A nanobody against a DUF4911 domain-containing protein

Our target was a DUF4911 domain-containing protein. The site combined strands bearing aromatic, aliphatic and basic side chains with acidic loops and helices.

Target sequence: MWIRSQDKEVLTNGDIIYYCHKYGMYTEIRCGKAGISDDYDLVLAAYSTKEKALKVLDEIQKLIYDYQLGGVFQMPQDDEVEA

Starting nanobody: EVQLVESGGGLVQAGDSLRLSCTASGRNLNILLHAWFRQAPGKEREFVSVIIEKLGFKDYADSVRGRFSISADSAKNTVYLQMNSLKPEDTAVYYCAVETRDYDPDIGRYIETLHWGQGTQVTVSS

Here is the predicted structure of the unmutated complex.
């Protein structure tokens, strides 16, 4: 499955997709590759809350479960996510 | 090594507007985000607003949403906070913050560090 970043400037099939909360301000979703230093991780999106970021990760998980791995997932904008 | 210069604070009446600015300077700046925080007397420092220009992302604390607007000029390493419809409750020292990504030779890795300005006083009288 391919993922396009929120700013649409990155398209990746990274191995590790995770969130991190930054400074009490917002949450990022990042993407890394197994065996590659996390210095090279990509920022895919920023969300105003942890709950929004987790909802987006749940949607990606559902696409994996539903065997929809041939498509491209567009990371939604913050205001497009309701959590 | 990162220096932040805030300006635009002052004393105003309720309902007035102010525009804060903050310019970052230093060698090899790799700024990832700009933010504003504030601290009222006797209170904890609280988040006001953030902008991540590369992602087109902005956010605001609920207490200022709809009244404050953040913007950035990356060519000048400057962030602005337009504060409209000011209330006495907005009285605080306003701090500029920037996140940079720098190589840390002690650990041999890049780290992200949040840098703080010295603050500018905003006072809103009724």
């Amino acid at each position: 499955m391919w993922i396009r970043s929120q700013d649409k400037e990155v398209l990746t099939n990274g191995d590790i997709i995770y969130y991190c909360h930054k400074y009490g301000m917002y949450t990022e979703i990042r993407c890394g590759k197994a065996g590659i230093s996390d210095d090279y991780d990509l920022v895919l999106a920023a969300y105003s809350t942890k709950e929004k970021a987790l909802k987006v990760l749940d949607e990606i998980q559902k696409l994996i479960y539903d065997y929809q791995l041939g498509g491209v997932f567009q990371m939604p904008q913050d205001d497009e996510v309701e959590a | 090594e990162v220096q932040l210069v805030e300006s635009g604070g002052g004393l105003v009446q309720a309902g007035d507007s102010l525009r804060l600015s903050c310019t970052a300077s230093g060698r090899n700046l790799n700024i990832l985000l700009h933010a504003w925080f504030r601290q009222a007397p006797g209170k904890e420092r609280e988040f006001v607003s953030v902008i991540i220009e590369k992602l087109g992302f902005k956010d605001y604390a609920d207490s200022v949403r709809g009244r404050f607007s953040i913007s950035a000029d990356s060519a000048k390493n400057t962030v602005y906070l337009q504060m409209n419809s000011l209330k006495p409750e907005d009285t605080a020292v306003y701090y500029c913050a920037v996140e940079t990504r720098d190589y840390d030779p002690d650990i041999g890795r890049y780290i992200e560090t949040l840098h703080w300005g010295q603050g500018t006083q905003v006072t809103v009288s009724s």

Both chains are numbered sequentially, without an antibody numbering scheme. Every structure and binding effect here was computed, and none was measured. Each variant was built on the baseline, the best design up to that point.

1. We began with R101K in the binder's CDR3, where arginine hydrogen-bonded to the backbone of target D39. The predicted verdict was beneficial, and this became the baseline. Lysine kept that bond, while binder R109 reached target S37 and binder Y110 met target Y40. Perhaps the slimmer side chain let the loop settle.

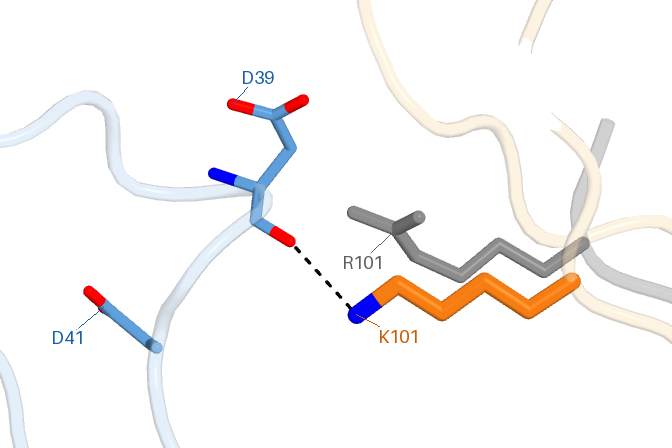
R101K beside target D39 and D41, with the old side chain gray, the new one orange and the target blue. Dashes in these pictures mark polar contacts in a single prediction; the text goes by what most predictions agree on, which may be fewer bonds.

2. Next came F57M, E99M and R109K. Binder F57 lay against target Y26, A46, Y47, S48 and D78; E99 engaged target K22 and Y23, and R109 target S37, D38 and D39. Predicted affinity weakened greatly. No reliable pose emerged, possibly because an aromatic ring and a salt bridge went together.

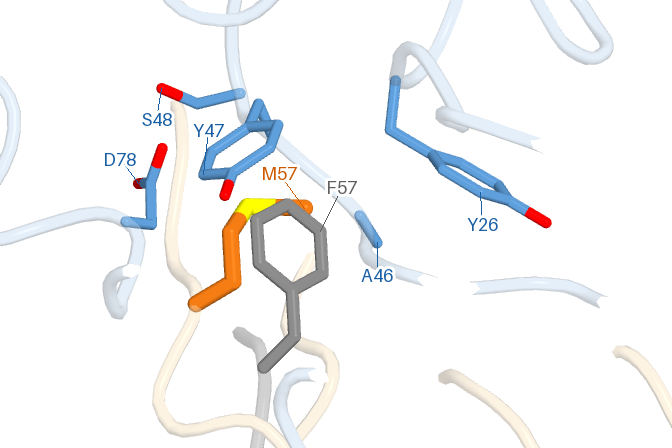
F57M with target Y26, A46, Y47, S48 and D78.

3. F57I, D59T and L114I changed that same ring and the binder's contacts with target S48 and Y23, respectively. There was reason to expect much weaker binding. I57 only grazed the target, T59 met target A46 and D78, and I114 kept Y23. Branched isoleucine may have been a poor substitute for a flat ring.

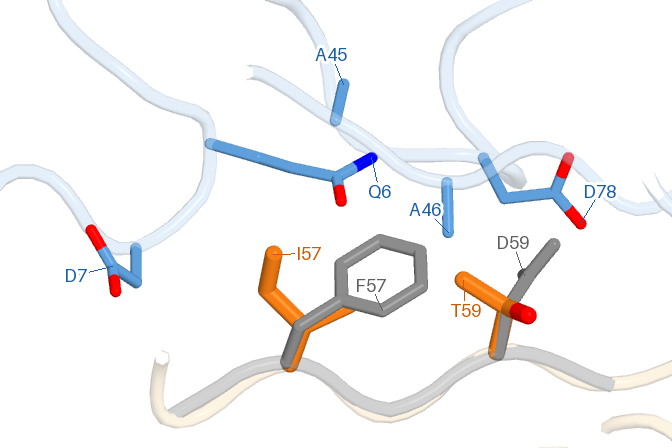
F57I and D59T near target Q6, D7, A46 and D78, with the old binder laid onto the new pose.

4. A35N and K54G replaced an alanine touching target M25 and a lysine salt-bridged to target D7 and E9. Computed affinity decreased sharply. The model could not place the binder confidently; either the lost charge or a polar group beside methionine could have been responsible.

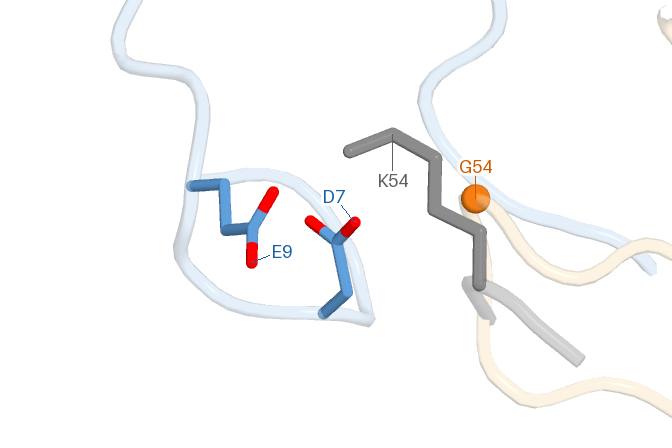
K54G with target D7 and E9.

5. V50F, K54R and K101R altered binder residues contacting target M25, the D7/E9 pair and the D39 backbone, respectively. By prediction, this variant should bind far less tightly than the baseline. F50 added target Y26, but R54 lost the salt bridges and R101 undid the earlier gain. Keeping the charges was apparently insufficient.

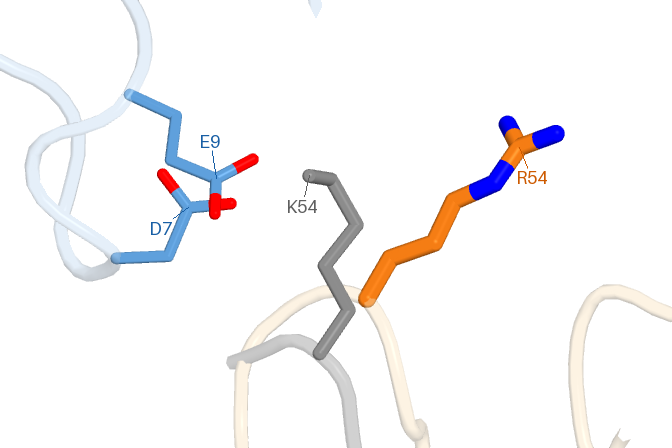
K54R with target D7 and E9.

6. F57Q, on its own, replaced the binder ring spanning target Y26, A46 to S48, and D78. It was expected to lower affinity greatly. No dependable pose remained, suggesting that a flexible amide could not stand in for this broad nonpolar surface.

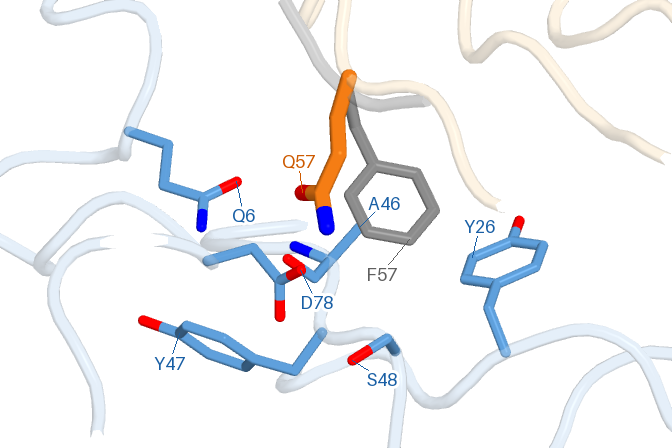
F57Q laid onto the earlier pose, near target Y26, A46, Y47, S48 and D78.

7. E99Y, E112D and L114M all fell in CDR3. Both binder glutamates paired with target K22, E112 also with R30, while E99 and L114 touched target Y23. The modelled verdict was strongly detrimental. The pose became uncertain, plausibly because removing one acid and shortening the other left the basic patch poorly matched.

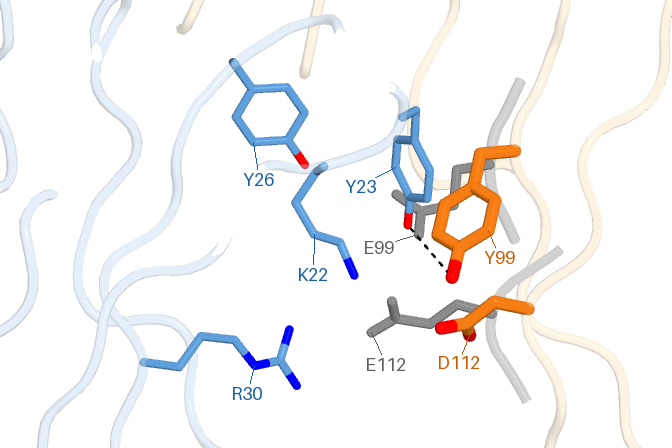
E99Y and E112D with target K22, Y23, Y26 and R30.

8. In I52M, L55F and T113G, the old binder residues touched target Y26, touched D7 and skimmed Y23, respectively. Predicted affinity weakened. Yet M52 added target A46, and F55 spread over target Q6, D7, V43, A45 and A46. Binder F57 lost A46 and binder E99 approached the like-charged target E28, but the cause remained unclear.

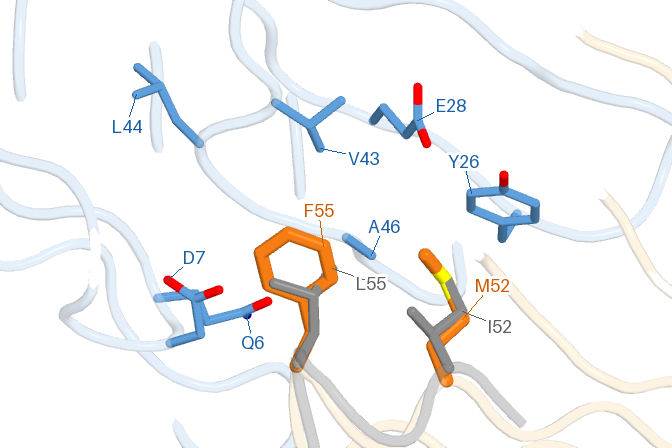
L55F and I52M with target Q6, D7, Y26, V43 and A46.

9. L55M, Y110G and L114R replaced binder side chains resting on target D7, D39/Y40 and Y23, respectively. We had reason to expect far weaker binding. M55 added target V43 and R114 bonded to the backbone of target Y23, but binder E99 lost that tyrosine. G110 kept only its backbone bond, so lost ring packing may also have mattered.

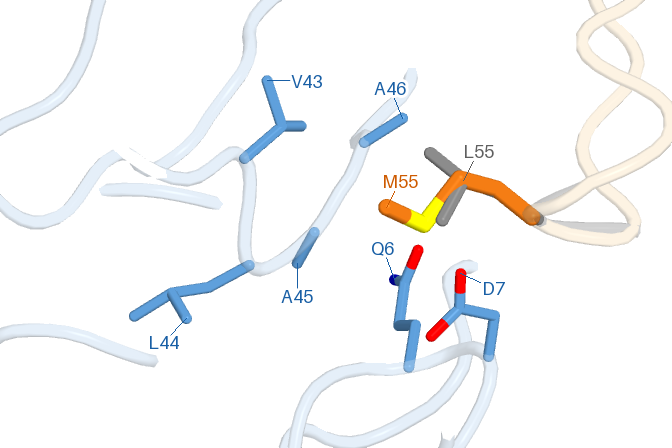
L55M with target Q6, D7 and V43 to A46.

10. L33R and E99Q changed a leucine against target M25 and Y26 and the acid paired with target K22. Modelled affinity fell steeply. No convincing pose was found. Glutamine preserved shape without charge, and arginine put charge against a largely nonpolar surface; either might have hurt.

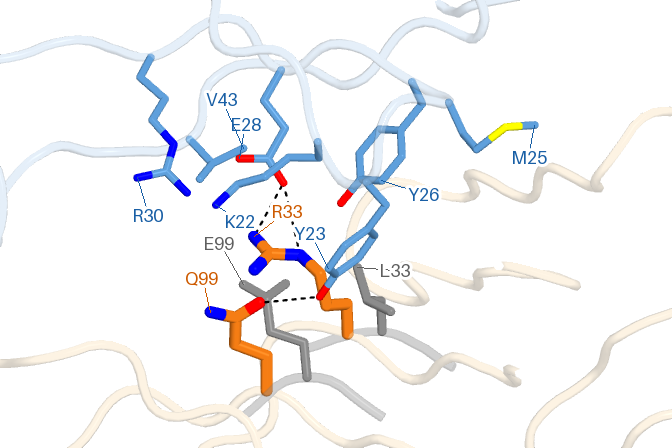
L33R and E99Q with target K22, Y23, M25 and Y26.

11. I52V, L55R and L114N altered aliphatic binder contacts with target Y26, D7 and Y23, respectively. The variant was predicted to bind much less tightly than the baseline. Its placement was unreliable, so we could only suspect the combined loss of nonpolar packing.

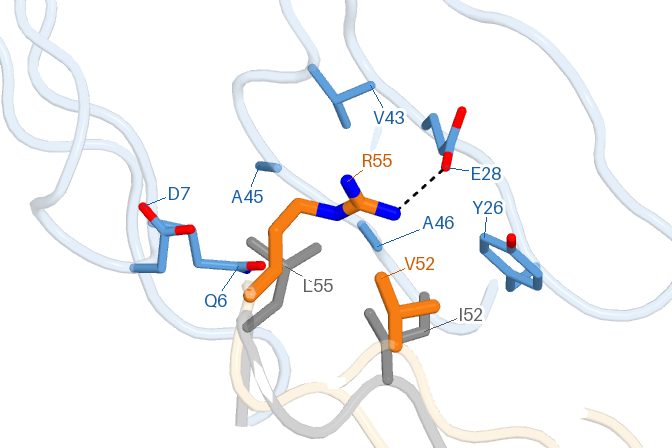
L55R and I52V with target D7, Y26, V43 and A46.

12. L33S, L55K and E99D revisited the binder residues facing target M25/Y26, D7 and K22/Y23, respectively. Together they were expected to raise affinity, and the variant became the baseline. S33 hydrogen-bonded to target Y26, K55 formed a salt bridge with target D7, and D99 kept the glutamate's partners. The added polar pairings may have helped, though none was isolated.

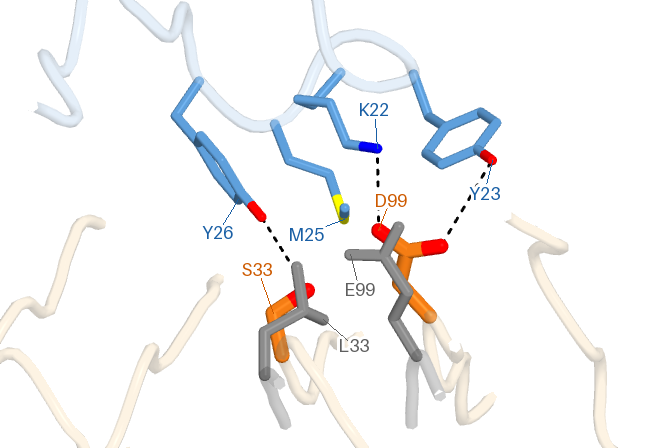
E99D and L33S with target K22, Y23, M25 and Y26.

13. K55F and D102S replaced that lysine on target D7 and an aspartate with no steady target contact. The computed verdict was beneficial, and both were carried forward. F55 covered target Q6, D7, V43, L44 and A45, while binder K54 paired with D7. That division of labor looked useful, but F55 had also appeared in variant 8, so context or D102S may have mattered.

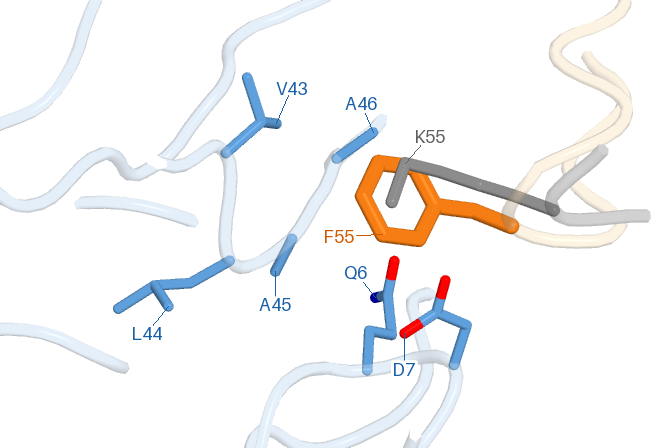
K55F with target Q6, D7 and V43 to A46.

14. F57M and Y110P removed binder rings lying on target Y26, Y47, S48 and D78, and on target D39 and Y40. Predicted affinity weakened markedly. M57 lost Y47, and P110 lost the backbone bond to D39, probably because proline has no amide hydrogen. Binder R109 also let go of target D38.

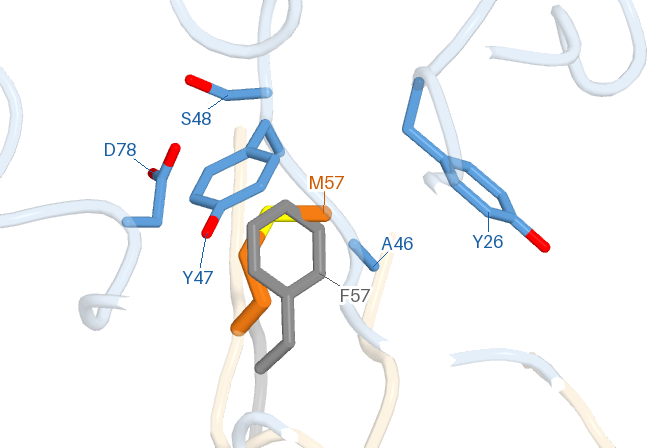
F57M with target Y26, A46, Y47, S48 and D78.

15. I52V and D106S changed a binder contact with target Y26 and a residue without a steady partner. There was reason to expect binding neither stronger nor weaker, and the baseline stayed. V52 still reached Y26 and S106 remained uninvolved, suggesting that the extra methyl group was dispensable.

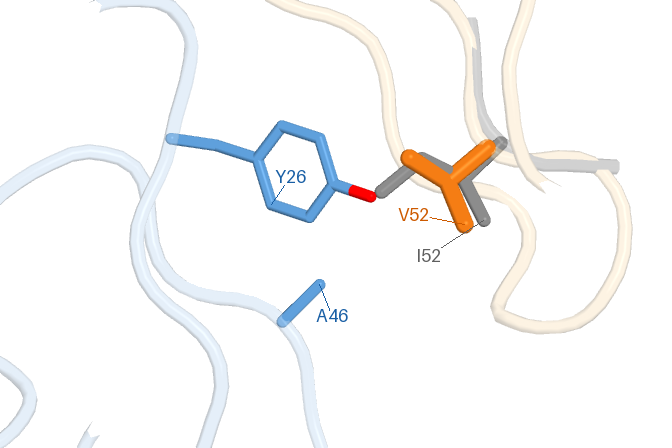
I52V with target Y26 and A46.

16. F55D alone replaced the binder ring covering target Q6, D7 and V43 to A45. Computed affinity dropped sharply. No trustworthy pose survived; aspartate probably both gave up the packing and repelled target D7.

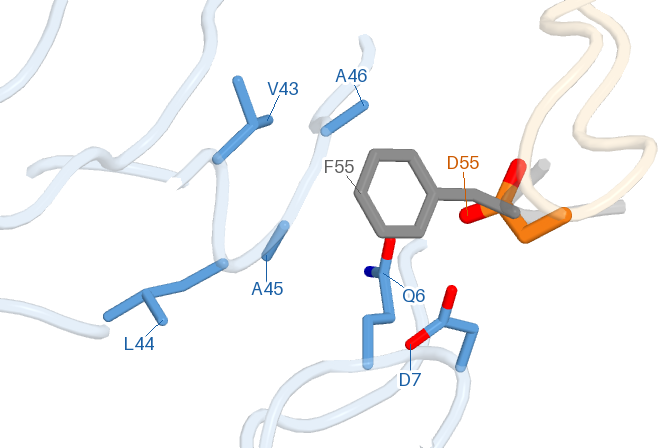
F55D laid onto the earlier pose, near target Q6, D7 and V43 to A46.

17. A35M, D99G and Y110K changed binder residues that brushed target M25, engaged K22/Y23 and rested on D39/Y40, respectively. According to the model, this variant should bind far less tightly. M35 reached target Y23, but G99 lost the salt bridge and K110 lost target Y40. Binder K101 also neared target R30, possibly adding repulsion.

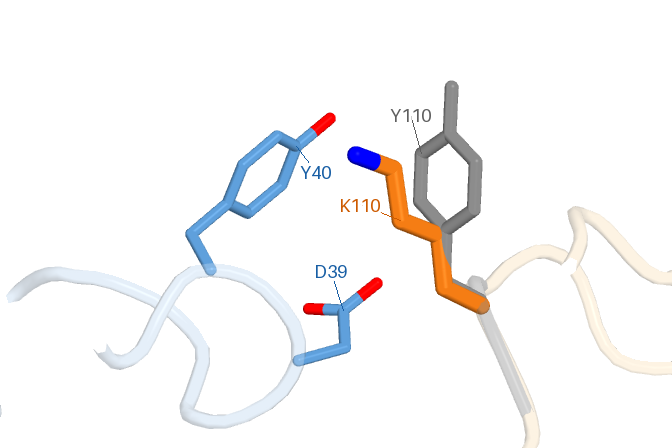
Y110K with target D39 and Y40.

18. F57L, D99G and R109N altered the binder ring on target Y26 and Y47, the acid on K22 and the arginine on D38. They were expected to lower affinity. L57 lost both tyrosines and G99 had no steady contact. N109 hydrogen-bonded to target D39, but binder K101 and Y110 lost their bonds there. These losses probably outweighed the gain.

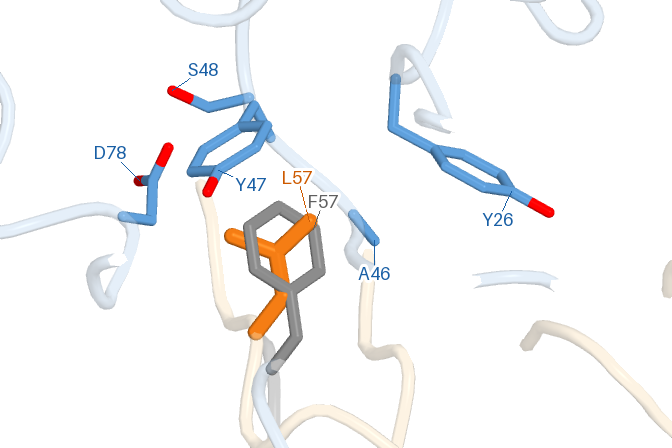
F57L with target Y26, A46, Y47, S48 and D78.

The best design was variant 13, carrying L33S, L55F, E99D, R101K and D102S. It was predicted to bind far better than the start, with a confidently modelled interface.

Final sequence: EVQLVESGGGLVQAGDSLRLSCTASGRNLNILSHAWFRQAPGKEREFVSVIIEKFGFKDYADSVRGRFSISADSAKNTVYLQMNSLKPEDTAVYYCAVDTKSYDPDIGRYIETLHWGQGTQVTVSS

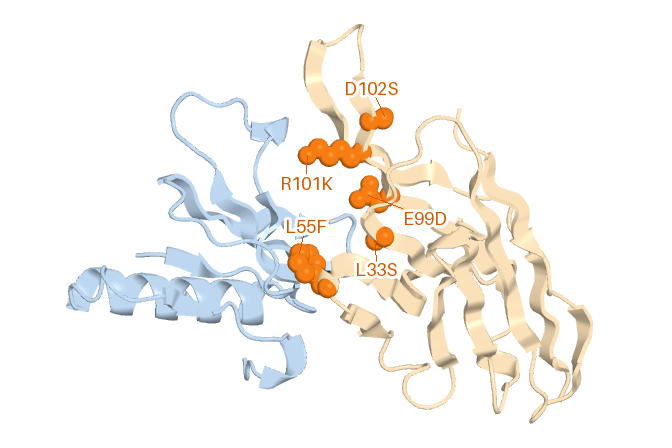
The final complex, target pale blue and binder pale orange, with side chains that differ from the start as orange spheres.

So what did this target want? The predictions favored phenylalanine at binder position 57, against target Y26 and Y47, and, in the final context, at 55, over target V43 to A45. Binder F37, F47 and V50 surrounded target M25, with S33 and isoleucine or valine at 52 against target Y26, and L114 against target Y23.

Around that packing, they favored complementary charges: binder K54 for target D7, an acid at 99 for target K22, E112 for target K22 and R30, and R109 for target D38. Binder K101 and Y110 held target D39, with the tyrosine also covering Y40.

The clearest things to avoid, each tested alone, were glutamine at binder position 57 and aspartate at 55. Every variant that removed the acid at 99 or replaced F57, K54, R109, Y110 or L114 was also predicted to bind less well, although mostly in combinations that left the blame shared.